Biochemist: The target is a histidine kinase from Streptosporangiales, possibly just one domain of it: MSHPLGTSPAPRRTPLDAEERVRAEAGFVPLVAQQLAENGRFRVSADTPELVEVFQGVARKVGELLGRPVVSYSNGRYMVITFAQGSALG

The starting nanobody, numbered sequentially along its chain, is: EVQLVESGGGLVQPGGSLTLSCAASGFTSSIQVTAWYRQAPGKKRELVAFIDFLGDISYMDSVKGRFTISRDNAKNSVYLQMNSLRAEDTAVYYCAASLDGKTTLSWGQGTLVTVSS

Predicted complex (target, then binder):
Amino acid sequence: MSHPLGTSPAPRRTPLDAEERVRAEAGFVPLVAQQLAENGRFRVSADTPELVEVFQGVARKVGELLGRPVVSYSNGRYMVITFAQGSALG
Amino acid sequence: EVQLVESGGGLVQPGGSLTLSCAASGFTSSIQVTAWYRQAPGKKRELVAFIDFLGDISYMDSVKGRFTISRDNAKNSVYLQMNSLRAEDTAVYYCAASLDGKTTLSWGQGTLVTVSS
């Protein structure tokens, strides 16, 4: 047993490289921003660790874009992105 | 710089099927994510499904198992197969794309889907 174990959790997926990660995050910003602006929240099925990590990065970028704190939560099936409840100081 | 044209909408009975198409033209290499949105009269526009450049796909809960998004890169087209249609699926369906370097979506003009007896 010379091979490392646990380099890929189940289900297995090829990890994103750094350029793919940056591109994926940037690509979702407009979709998530639109949903936050119109609906106050964004909800998506996120069933891989890579997709969860992408949407966590998206939440940060959307918060910067909109000038408001944005938080994300995952329950293992869904990712929810929403404005932080106590962030509206205006 | 990217134009999106939806087609395939129409009138269908509950339980029926339709296939929507979104044909992209222009600088289509800039597309990062393509999505279907829908808006019923008097309601907010909601995200229905998306497909990204890596092939990651997601659906809203109410359409899972009934709708399928797919992509044909050779035709620069994205499809939404809608099965087991219900009255609540009645809406104008919009194709939207996020583009490299942009923070807002590019939108098509929409195609109407009416599910009625």

Structural biologist: All structures and binding effects here are model predictions, so experiments might show something different.

Biochemist: Does p.Phe53Pro in the nanobody reduce binding to the target?

Structural biologist: No, it increases predicted binding, and this candidate becomes the current lead. In CDR2, Phe53 rests against target Arg23 and Ala24. Proline keeps Ala24 and trades Arg23 for Gly27 and Phe28, so its compact ring may fit well along that helix. Binder Tyr37 also gains a hydrogen bond to target Gln35, although binder Val33 loses some packing.

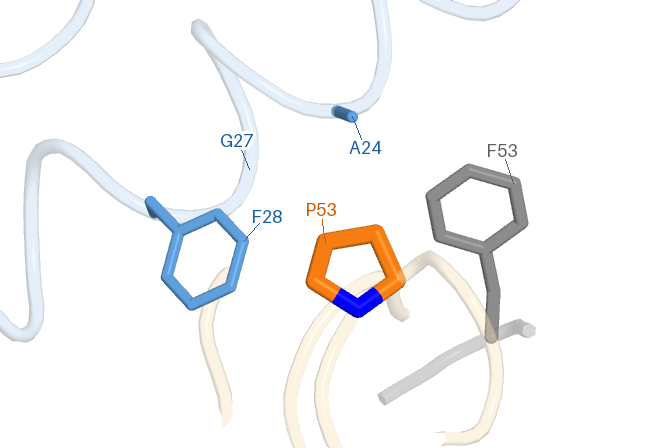
Overlay for p.Phe53Pro, with the old side chain gray, the new one orange, and target Ala24, Gly27 and Phe28 blue. Only one of the repeated predictions is pictured each time, with dashes for its possible hydrogen bonds; the discussion ignores those that don't recur across predictions.

Biochemist: I only have budget for variants that improve binding. Does p.Pro53Ala with p.Gly55Glu, p.Asp100Gly and p.Leu105Arg qualify?

Structural biologist: It doesn't; predicted binding drops sharply, and no reliable complex emerges. In the current lead's CDR3, Asp100 forms a salt bridge with target Arg23, while Leu105 lies against target Pro30, Leu31 and Gln34. Removing the bridge or putting charge on that largely nonpolar patch could hurt, but the four mutations can't be separated.

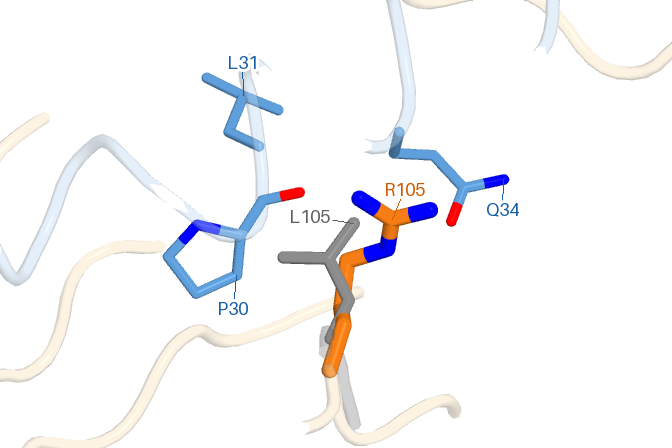
The p.Leu105Arg mutation, superimposed on the earlier pose beside target Pro30, Leu31 and Gln34.

Biochemist: Assuming a candidate with p.Asp52Glu and p.Leu105Asn were built, would it beat the current lead?

Structural biologist: Probably not; it is predicted to fall far short, with no dependable binding position. Glutamate lengthens a CDR2 side chain that touches target Phe28, and asparagine puts a polar amide where leucine covers target Pro30 and Leu31. Either could spoil the fit.

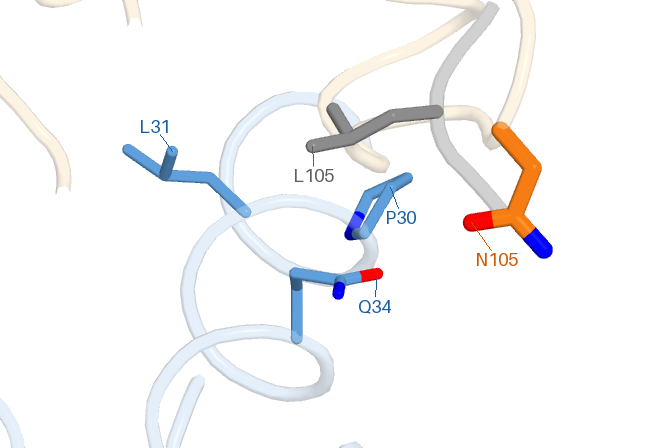
The p.Leu105Asn mutation, placed on the earlier pose near target Pro30, Leu31 and Gln34.

Biochemist: Does combining p.Ile31Val, p.Pro53Phe, p.Ser58Asp and p.Asp100Glu reduce binding?

Structural biologist: No, modelled binding increases, and all four carry forward. In CDR2, Ser58 only grazes target Val44, whereas Asp58 sits against Val44 and Ser45 and hydrogen-bonds to the latter's backbone and side chain. Binder Phe53 returns to target Arg23 and Ala24, and binder Val33 regains target Gly27 and Phe28. Binder Val31 just brushes Arg23, and the salt bridge from position 100 disappears. Aspartate's hold on the target strand may explain the gain, though it isn't tested alone.

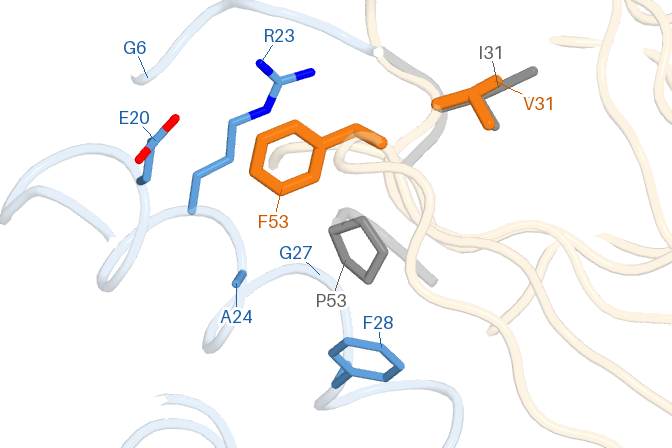
The p.Pro53Phe and p.Ile31Val mutations with target Glu20, Arg23, Ala24, Gly27 and Phe28.

Biochemist: Does p.Asp52Tyr earn a place in my budget?

Structural biologist: It doesn't; computed binding goes down. Tyrosine touches target Phe28 just as aspartate does, but neighbouring binder Phe53 exchanges target Arg23 for Leu16, and binder Val33 loses target Gly27. The larger ring seems to disturb the packing around it.

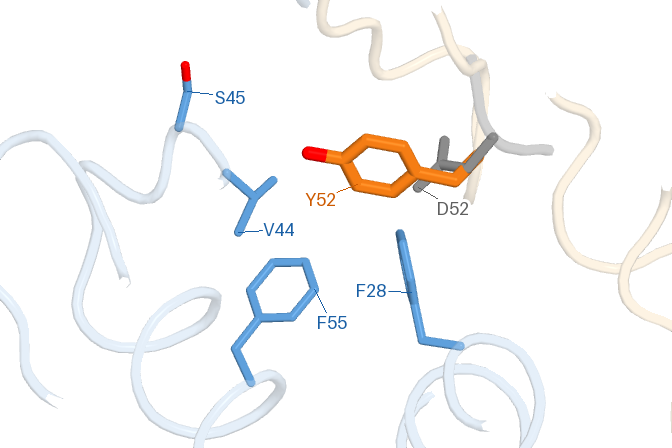
The p.Asp52Tyr mutation with target Phe28, Val44, Ser45 and Phe55.

Biochemist: Would a p.Val33Gln candidate outdo the current lead?

Structural biologist: Probably not; it is expected to bind far more weakly and can't be placed with confidence. Val33, in CDR1, sits against target Gly27 and Phe28. A small hydrophobic side chain suits a close approach to that helix, and glutamine is probably too long or too polar.

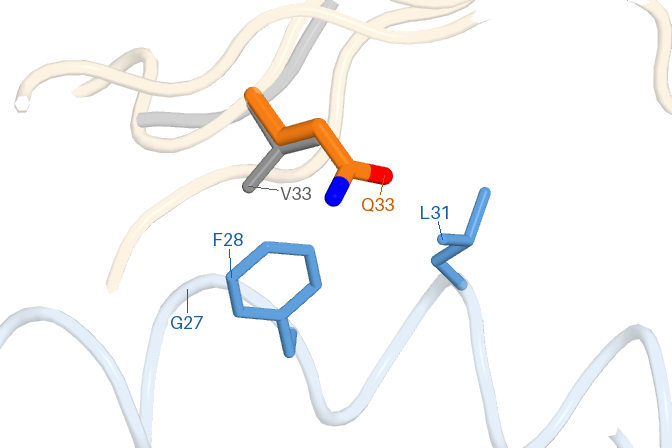
The p.Val33Gln mutation, overlaid on the earlier pose with target Gly27, Phe28 and Leu31.

Biochemist: Does p.Leu105Ile reduce binding?

Structural biologist: Yes, it reduces predicted binding. Isoleucine keeps target Pro30 and Leu31 but no longer reaches Gln34, and binder Tyr37 switches its hydrogen bond from target Gln35 to Gln34. Both side chains are hydrophobic and equal in size, so shape probably matters: isoleucine branches closer to the backbone.

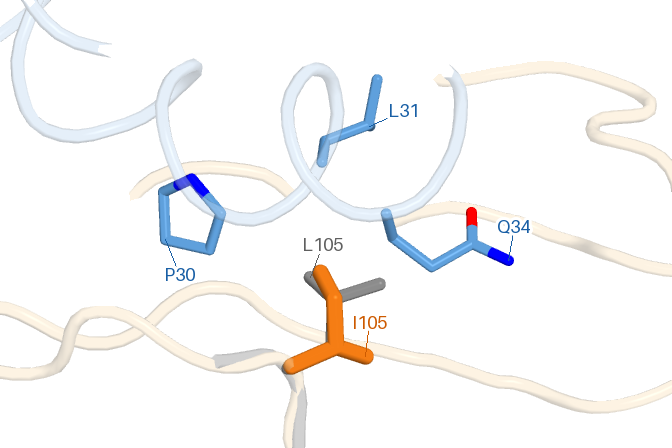
The p.Leu105Ile mutation beside target Pro30, Leu31 and Gln34.

Biochemist: If I pay only for improvements, does p.Asp58Phe qualify?

Structural biologist: It doesn't; modelled binding is about flat, so Asp58 stays. Phenylalanine gives up the hydrogen bonds to target Ser45 and settles among target Phe28, Val44, Leu51 and Phe55. Binder Arg45 also loses its salt bridge to target Glu38. The new hydrophobic packing may roughly repay the lost polar contacts.

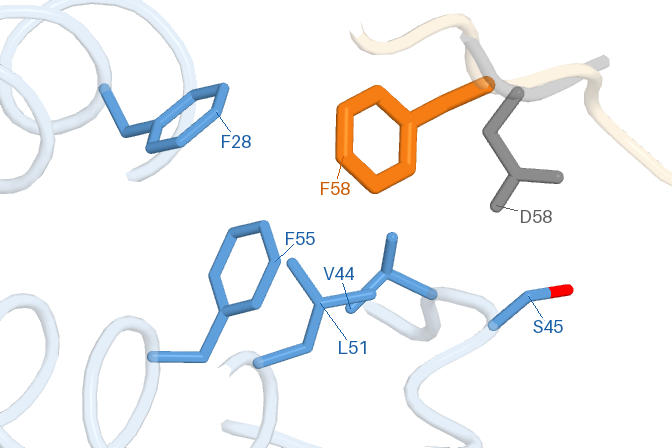
The p.Asp58Phe mutation among target Phe28, Val44, Ser45, Leu51 and Phe55.

Biochemist: If p.Val31Asp were built, would it beat the current lead?

Structural biologist: Probably not; its predicted binding falls short. This CDR1 valine hardly meets target Arg23, while aspartate gains a salt bridge and a backbone hydrogen bond to it. Binder Q32's neighbouring position loses its contact with target Gly27, but the contacts don't clearly explain the decline. An added salt bridge needn't be a net gain, since charged groups must shed water to pair.

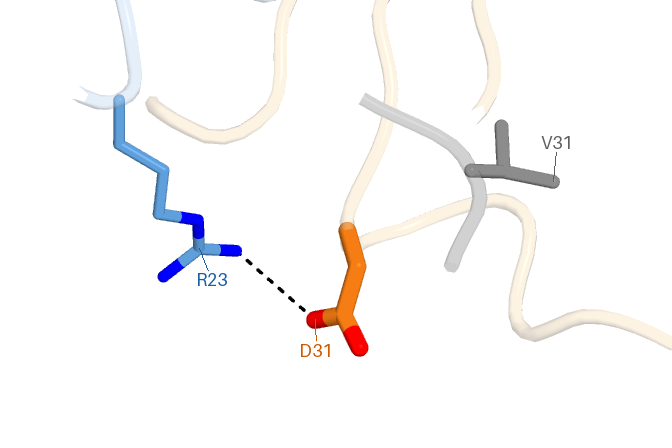
Overlay for p.Val31Asp beside target Arg23.

Biochemist: Does p.Asp52Arg weaken binding?

Structural biologist: Yes, the predicted loss is large. Arginine still touches target Phe28, but binder Phe53 comes away from both Arg23 and Ala24 on the target. As with tyrosine, extra bulk at 52 appears to unsettle its neighbour, and reversing the charge may add to the cost.

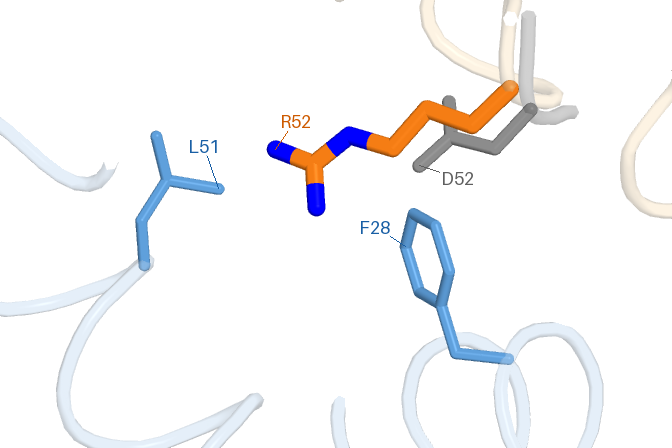
The p.Asp52Arg mutation with target Phe28 and Leu51.

Biochemist: Does p.Gln32Leu together with p.Gly55Gln qualify for my budget?

Structural biologist: It qualifies; computed binding goes up, making this the current lead. In CDR1, leucine keeps glutamine's contact with target Gly27 but drops its hydrogen bond and packing with target Arg23. That arginine now lies against binder Glu100 and forms a salt bridge with it. In CDR2, Gly55 skims target Pro9, and Gln55 has no lasting contact. Leucine may free Arg23 for a charged partner, though neither mutation can take the credit alone.

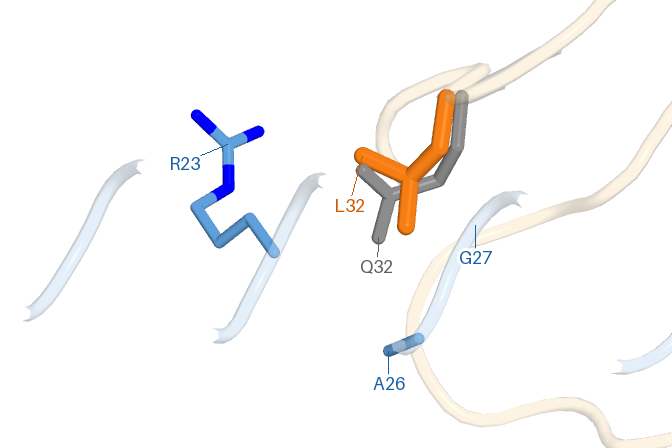
The p.Gln32Leu mutation beside target Arg23, Ala26 and Gly27.

Biochemist: Would p.Phe53Ser, once built, bind better than that?

Structural biologist: Probably not; it is predicted to fall far behind. Serine makes no stable contact where phenylalanine covers target Arg23 and Ala24. The nanobody shifts, and its Lys44 loses a hydrogen bond to target Asn39. Since proline also serves at 53, nonpolar contact with the helix seems more important than aromaticity.

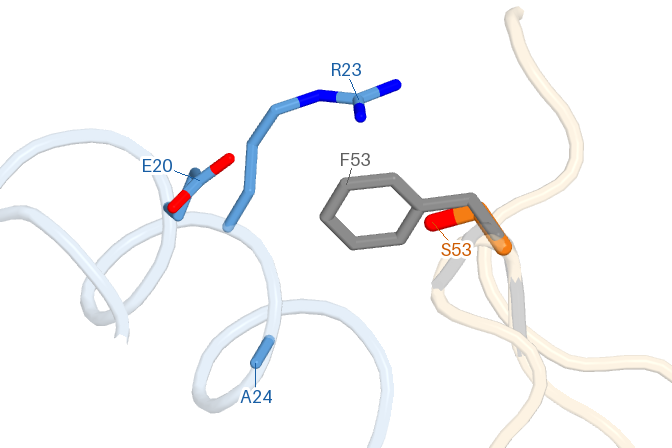
The p.Phe53Ser mutation with target Glu20, Arg23 and Ala24.

Biochemist: Does the set p.Asp58Asn, p.Ser98Arg, p.Glu100Arg and p.Leu105Phe reduce binding?

Structural biologist: Yes, predicted binding falls steeply, leaving no trustworthy pose. In the current lead, CDR3 Ser98 hydrogen-bonds to the backbone of target Gly27, where arginine may not fit. Arginine at 100 would replace an attraction to target Arg23 with like charges. Asparagine removes the charge beside target Ser45, and phenylalanine adds bulk near target Pro30. Any of these might contribute.

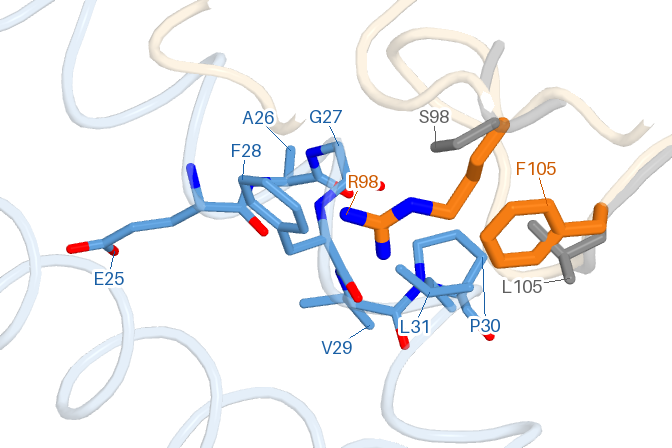
The p.Leu105Phe and p.Ser98Arg mutations on the earlier pose, along target Glu25 to Leu31.

Biochemist: Is a candidate with p.Ala35Lys, p.Asp52Leu, p.Phe53Leu and p.Asp56Tyr worth funding for better binding?

Structural biologist: It isn't; expected binding is much lower, and its placement is uncertain. Binder Ala35 and Asp56 lightly touch target Leu31 and Leu51, respectively, so lysine and tyrosine could crowd those spots, with lysine also bringing charge to a hydrophobic surface. The two leucines alter the pair facing target Arg23, Ala24 and Phe28. No single cause can be picked out.

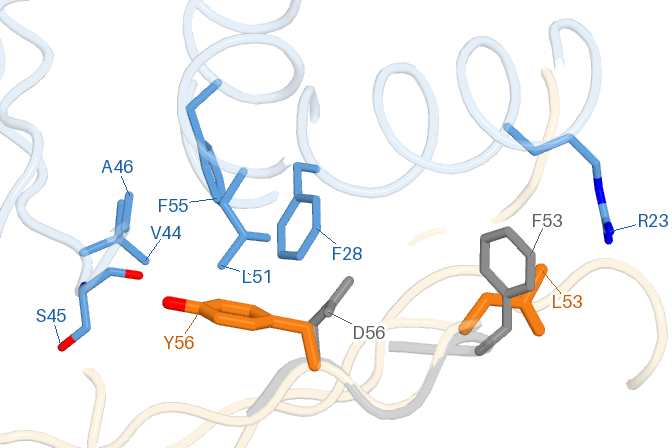
The p.Phe53Leu and p.Asp56Tyr mutations on the earlier pose, with target Arg23, Phe28, Val44, Leu51 and Phe55.

Biochemist: Assuming p.Phe53Tyr and p.Leu105Tyr were built together, would they beat the current lead?

Structural biologist: Probably not; modelled binding is far worse. Both tyrosines keep their predecessors' packing partners, and Tyr53 adds a hydrogen bond to the backbone of target Glu20. Binder Asp56 even gains a salt bridge to target Arg13. In the framework, however, Tyr37 loses target Leu31 and Gln35, and Lys44 loses target Asn39. A bulky ring at 105 might push that face away, but the pair leaves this unresolved.

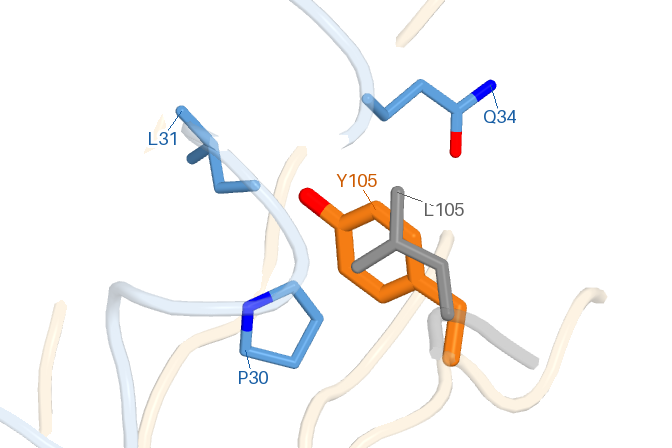
The p.Leu105Tyr mutation against target Pro30, Leu31 and Gln34.

Biochemist: Does p.Leu54Ile with p.Asp58Phe reduce binding?

Structural biologist: No, predicted binding holds about level, and the current lead stays. Either side chain at CDR2 position 54 contacts Leu16 in a target loop. Binder Phe58 again exchanges the hydrogen bonds to target Ser45 for the hydrophobic cluster of target Phe28, Val44, Leu51 and Phe55, apparently an even trade.

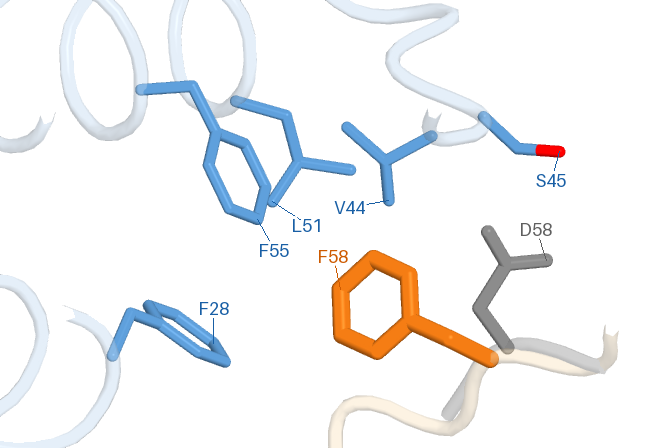
Overlay for p.Asp58Phe with target Phe28, Val44, Ser45, Leu51 and Phe55.

Biochemist: Does p.Lys102Ser qualify as an improvement worth paying for?

Structural biologist: It doesn't; computed binding is essentially flat. Lysine and serine both only brush target Pro30, so this CDR3 side chain probably contributes little.

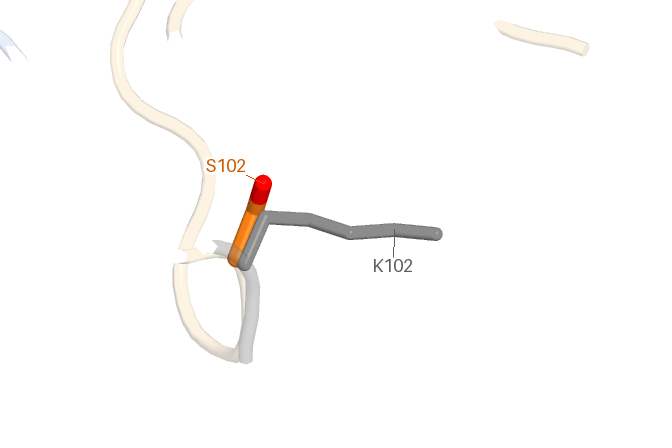
Close-up of the nanobody's p.Lys102Ser mutation.

Biochemist: Which candidate is best overall?

Structural biologist: The one carrying p.Ile31Val, p.Gln32Leu, p.Gly55Gln, p.Ser58Asp and p.Asp100Glu, with position 53 back at phenylalanine. It is predicted to bind far better than the start, with a confidently modelled interface. Its sequence is: EVQLVESGGGLVQPGGSLTLSCAASGFTSSVLVTAWYRQAPGKKRELVAFIDFLQDIDYMDSVKGRFTISRDNAKNSVYLQMNSLRAEDTAVYYCAASLEGKTTLSWGQGTLVTVSS

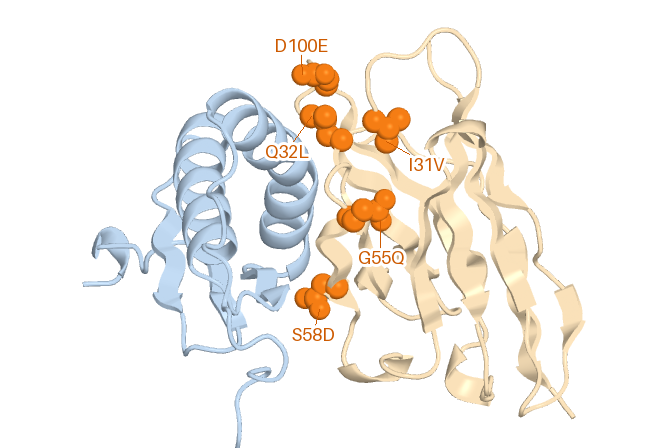
The whole final complex, with the target pale blue, the binder pale orange and side chains that differ from the start as orange spheres.

Biochemist: So what does this target want from a binder?

Structural biologist: The predictions favor closely fitted, mostly nonpolar packing along the target's helical surface from Arg23 to Gln34. On the binder, that means a small valine at 33, phenylalanine or proline at 53, and leucine at 105, where even isoleucine falls short. They favor keeping the short Asp52 beside target Phe28, while position 58 can use either aspartate to hydrogen-bond with target Ser45 or phenylalanine to reach the adjacent hydrophobic cluster.

The favored design also sets Leu32 and Ser98 against target Gly27 and pairs Glu100 with target Arg23. Its framework Tyr37, Lys44, Arg45 and Asp61 make polar contacts with target Gln35, Asn39, Glu38 and Arg43, respectively, and its Leu47 and Phe50 cover target Leu31, though none of these contributions is isolated. The predictions argue against bulk at binder position 52, glutamine at 33, serine at 53 and aspartate at 31. Polar or aromatic replacements at 105 also look risky, although they appear only alongside other mutations.